Binder design against a cyanobacterial protein

The target is a putative restriction endonuclease domain-containing protein from Cyanophyceae.

Target sequence: MTDNLAVAKWSVVDYHRMIAAGILIDRRVELLNGDILEMSPEGPLHKDSGEGLAHFLRQRLKDKAWVREVGPITLENSEPEPDIAVVFPPRSRYRDHHPYADEIFWLIEISDLTLSKDLTEKNASMPKLVLQNIG

Starting minibinder: MELEDLGEGSGPIRLRPVNPNNNEEIMEAIVEAVEAQIARRLSSDEDSEEEAARARRRVRRRLRRRLRRRLR

All structures and binding outcomes here are computed predictions, with no experiment behind them.

The first candidate, G11A+N19F, looks like a large downgrade in predicted binding. In the starting design, our baseline, the binder's Gly11 hydrogen-bonds through its backbone to target Ser111, and Asn19 bonds to the target backbone at Ala101, Ile104 and Phe105. Phenylalanine has no side-chain hydrogen bonds to offer, which may matter, but the candidate cannot be placed reliably.

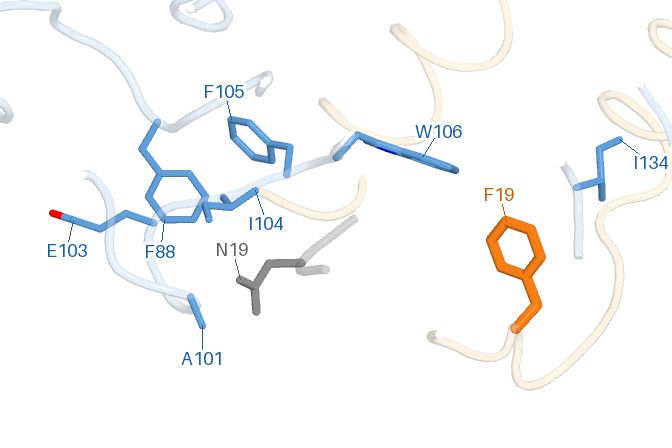
N19F overlaid on the baseline pose near target Ala101, Ile104 and Phe105, with the old side chain gray, the new one orange and target residues blue. The close-ups each come from a single predicted structure, whose polar contacts are dashed; a bond that most other predictions lack is treated as absent in the text.

R14N+L15K leaves the binder much weaker in prediction, with no dependable placement. In the baseline's strand, Arg14 pairs backbones with target Glu109, while Leu15 rests against target Trp106 and Ile108. Forcing a charged lysine into that hydrophobic patch is a plausible cause.

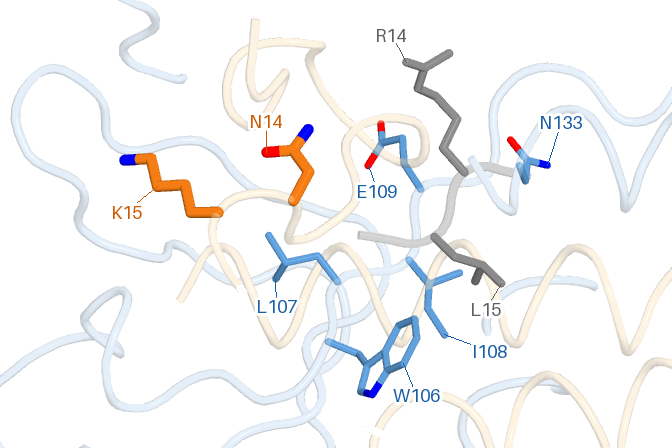
R14N+L15K overlaid on the baseline pose near target Trp106, Ile108 and Glu109.

With L6N+E25H+V59E+L63I, predicted affinity stays about where it was, and the baseline stands. Only position 25, in the first helix, has steady target contact. Histidine gives up glutamate's salt bridges to target Arg60 and Lys64 but still touches Lys64. The binder shifts and gains hydrophobic contacts elsewhere, perhaps compensating.

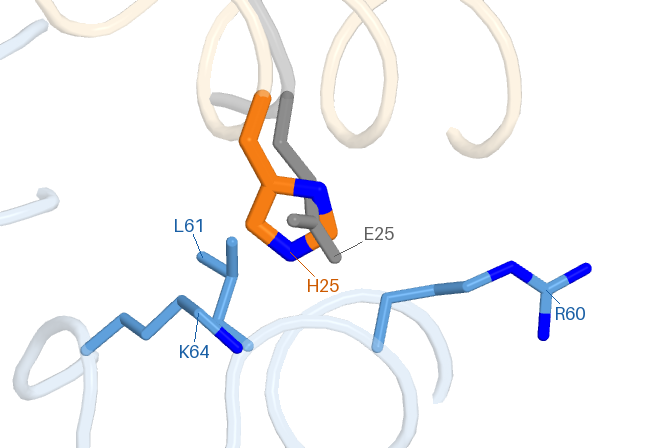
E25H beside target Arg60, Leu61 and Lys64.

Following I13H+A36E, the modelled complex shows severely impaired binding. The binder's strand residue Ile13 only grazes target Ile108 and Glu109, and its helical Ala36 lies against target Phe56. Both become polar, and without a trustworthy structure we cannot apportion the damage.

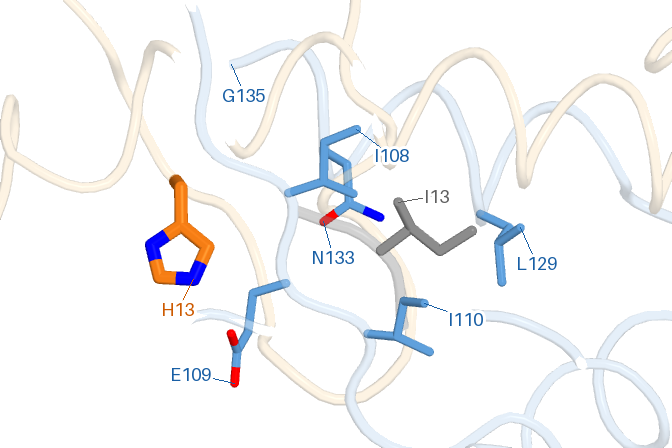
I13H overlaid on the baseline pose near target Ile108, Glu109 and Ile110.

Checked in silico, R41Q+L71E looks like a wash and is set aside. Binder position 41, in the first helix, leaves target Leu113 and merely brushes Ser49, while position 71, in the second, loses target Trp106. The binder settles differently, with Pro12 now meeting target Leu113, so both original contacts appear replaceable.

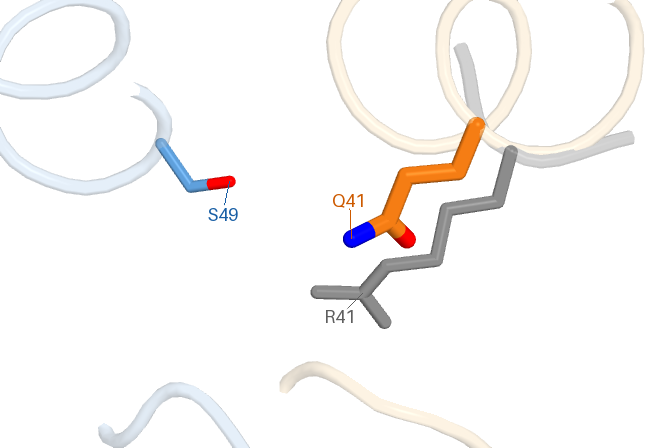
R41Q near target Ser49, with the baseline binder overlaid on the new pose.

P12I+Q37E leaves the binder stronger in prediction and becomes the baseline. Ile12 keeps proline's backbone hydrogen bond with target Ser111, and its branched side chain generally suits a strand. Glu37, in the first helix, keeps glutamine's bond to target Ser49 and, as the binder shifts, reaches target Leu53. It also sits near the like-charged target Asp48, so the contacts explain the gain only partly.

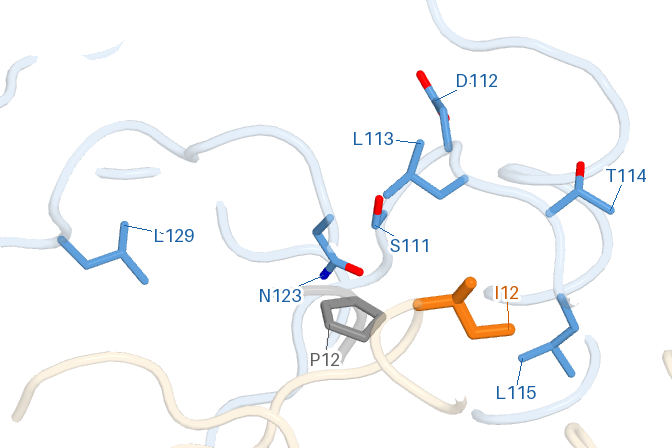
P12I beside target Ser111, Asp112 and Leu113.

With I12Y+P17F+A33E+E51D, predicted affinity falls sharply. The binder docks differently: position 12 abandons target Ser111 for Ala101, and position 17 moves from target Trp106 to Leu53, Glu109 and Ser111. Position 33 leaves target Phe56 and Leu57 for Trp106, while position 51 stays clear. Larger side chains, including a charge at hydrophobic position 33, probably cannot fit the original arrangement.

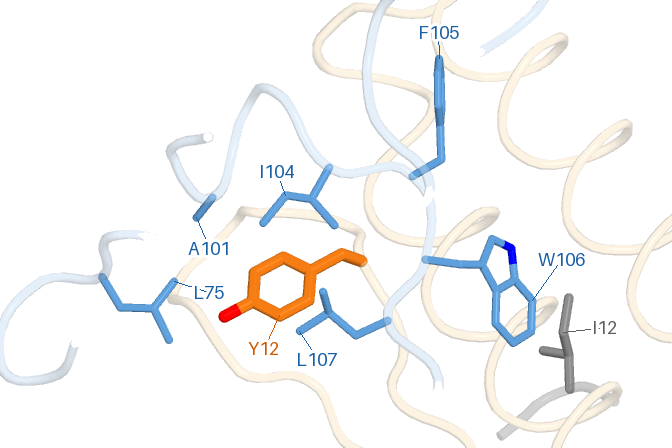
I12Y near target Ala101 and Ile104, with the baseline binder overlaid on the new pose.

Following E8M+V18W, predicted binding is greatly impaired. The binder's Val18, just past the strand, nestles against target Ile104 and Leu107 and pairs backbones with Phe105. Tryptophan loses these contacts and only skims target Ala101, and the neighboring Asn19 loses hydrogen bonds as the binder moves. Met8 scarcely reaches target Lys128, so excess bulk at 18 is the likelier cause.

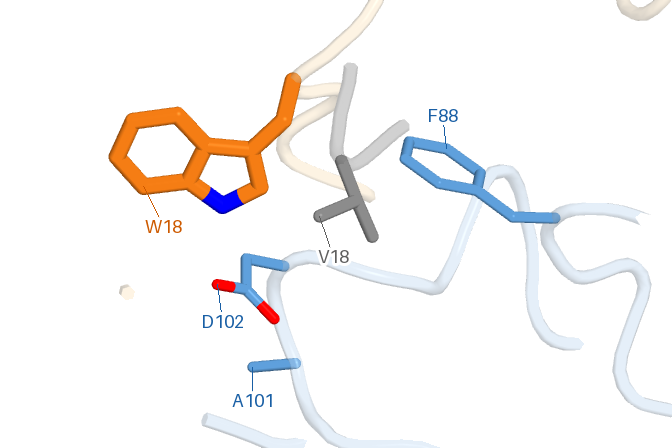
V18W near target Phe88, Ala101 and Asp102, with the baseline binder overlaid on the new pose.

G11L+M27N looks like an upgrade in the model and is carried forward. Where the binder's Gly11 hardly meets target Ser111, leucine lies against target Leu45 and Asp112, and the adjacent Ser10 now pairs backbones with target Leu113. In the first helix, Asn27 keeps methionine's contact with target Trp106 and adds a hydrogen bond to it. Either the added burial or the new bonds could account for the gain.

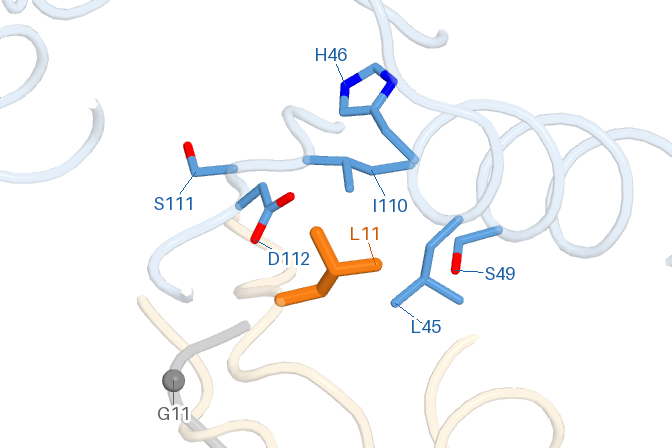
G11L beside target Leu45 and Asp112, with the previous binder overlaid on the new pose.

M1S+I30V leaves a binder predicted to be about equally good, so the baseline holds. Ser1 loses methionine's contact with target Trp106. Val30, in the first helix and one carbon smaller than isoleucine, still touches target Trp106 but falls short of Leu57. This modest trimming seems tolerable.

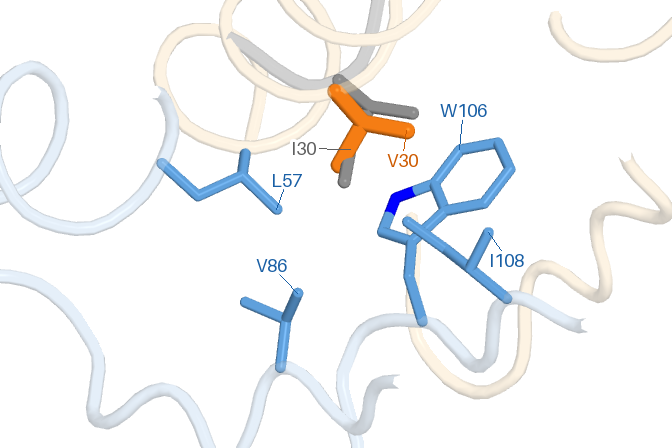
I30V among target Leu57, Trp106 and Ile108.

With L11A+I30M+E32Q+R41L, predicted affinity falls. Ala11 loses leucine's hold on target Leu45 and Asp112, and Met30 trades target Leu57 for Ile108. Neutral Gln32 loses the salt bridge to target Arg60 and the contact with Phe56, while Leu41 swaps a hydrogen bond to target Ser49 for contact with Leu129. The displaced binder also loses Glu25's salt bridges, so no single mutation can be blamed.

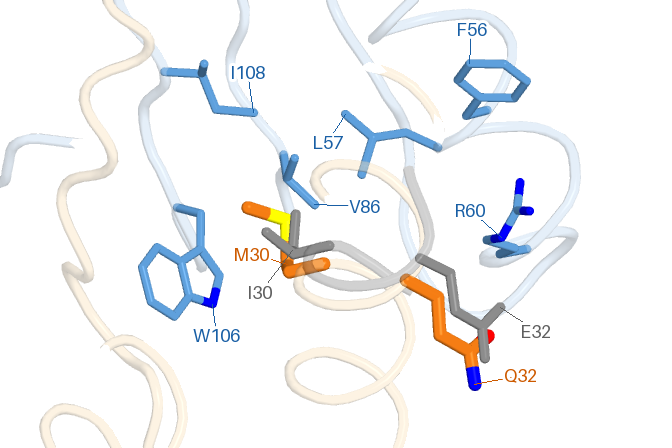
I30M+E32Q near target Phe56, Leu57, Arg60 and Trp106.

Following N19I+A36G, the complex shows weaker predicted binding. Ile19 touches target Phe88, Asp102, Ile104 and Phe105, but of asparagine's hydrogen bonds it keeps only the backbone pairing with Ile104. Gly36 loses target Phe56 and may loosen the binder's helix. Together with N19F, this hints that hydrophobic contact is a poor replacement for the asparagine's bonds.

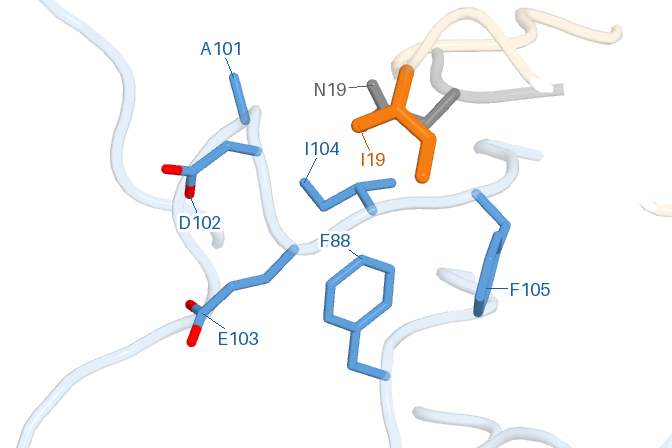
N19I among target Phe88, Ala101, Ile104 and Phe105.

Checked in silico, G9A+A36E looks like an even trade and is not kept. The binder's loop position 9 has no steady contact either way, and Glu36 leans on target Phe56 as alanine does, probably through its nonpolar stem. This tolerance points to I13H as the trouble in I13H+A36E, although the baseline has since changed.

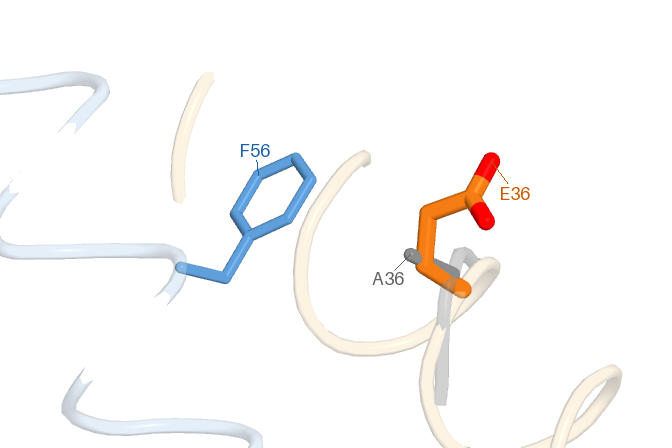
A36E beside target Phe56.

V18Y+A29W leaves the binder weaker in prediction. Tyr18 keeps valine's contacts and adds target Ala101, and the helical Trp29 meets target Arg60 and Leu61 just as alanine does. However, the binder's Asn19 loses hydrogen bonds to target Ala101 and Ile104, even as Asn21 picks some up. As with V18W, an aromatic ring seems to disturb this loop.

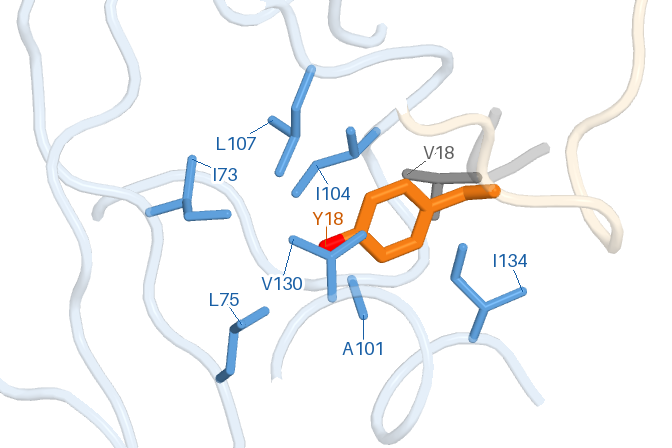
V18Y among target Ala101, Ile104, Leu107 and Ile134.

With R16E+P17L, computed affinity drops. At the end of the binder's strand, Glu16 keeps arginine's contacts with target Leu107 and Leu131 and adds Ile134, while Leu17 still touches target Trp106. Yet Asn19 loses its backbone pairing with target Phe105. Proline's rigidity may help position that loop, though the charge reversal could also contribute.

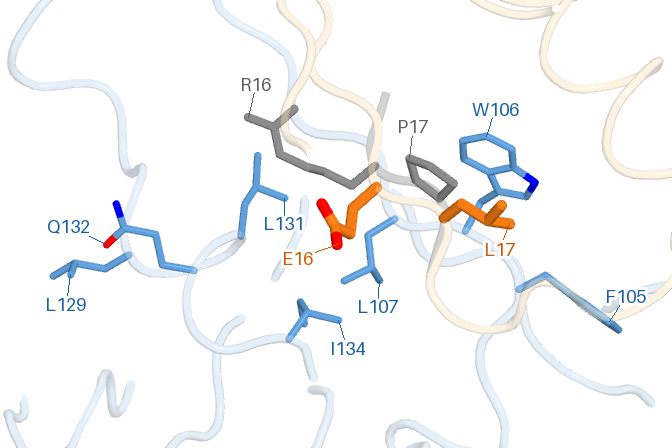
R16E+P17L near target Trp106, Leu107, Leu131 and Ile134.

Following M1S+S10P+L42H+S48P, the modelled complex shows improved binding, and the candidate is adopted. Pro10, in the loop before the strand, keeps serine's backbone bond with target Leu113 and its contact with Thr114, and adds Leu45. The binder's Leu11 also reaches target Ile110. Ser1 gives up target Trp106, and positions 42 and 48 make no steady contact. A stiffer entry to the strand is a reasonable explanation, but S10P is not tested alone.

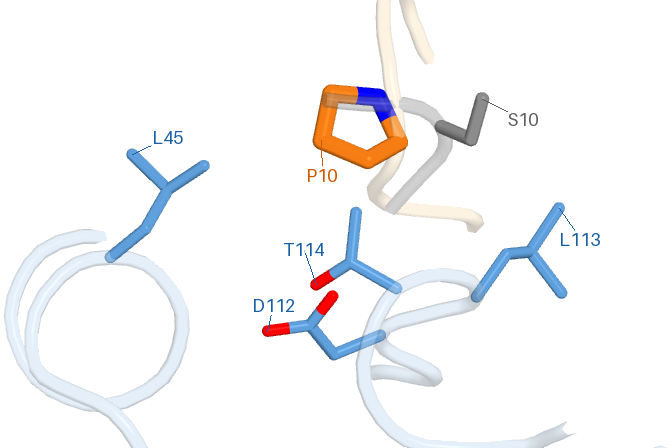
S10P beside target Leu45, Leu113 and Thr114.

This candidate is the best overall, predicted to bind far better than the start, and it carries M1S+S10P+G11L+P12I+M27N+Q37E+L42H+S48P.

Final sequence: SELEDLGEGPLIIRLRPVNPNNNEEINEAIVEAVEAEIARRHSSDEDPEEEAARARRRVRRRLRRRLRRRLR

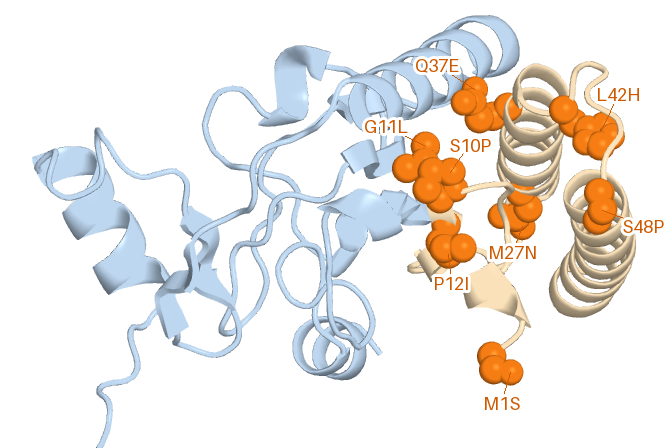
The final complex, with the target pale blue, the binder pale orange and side chains that differ from the start as orange spheres.

The predictions favor a binder whose residues 10 to 19 pair backbones with the target from Leu113 to Ile104. Along this stretch they favor proline at 10, leucine at 11 against target Leu45 and Ile110, and aliphatic residues at 12, 13 and 15. A compact valine at 18, flanked by Pro17 and the hydrogen-bonding Asn19, completes it.

The favored design surrounds target Trp106 with the binder's Leu15, Pro17, Ile30 and a hydrogen-bonding Asn27. Its first helix presents alanines at 29 and 33 to the target's Phe56, Leu57, Arg60 and Leu61, with Glu32 bridging to target Arg60 and Glu37 bonding to target Ser49. Binder positions 25, 36 and 41 appear more forgiving.

The predictions argue against aromatic bulk at 18, hydrophobic replacements for Asn19, loss of Pro17, and polar or charged side chains at 13, 15 or 33. Each caution is an inference from mutations made in combination.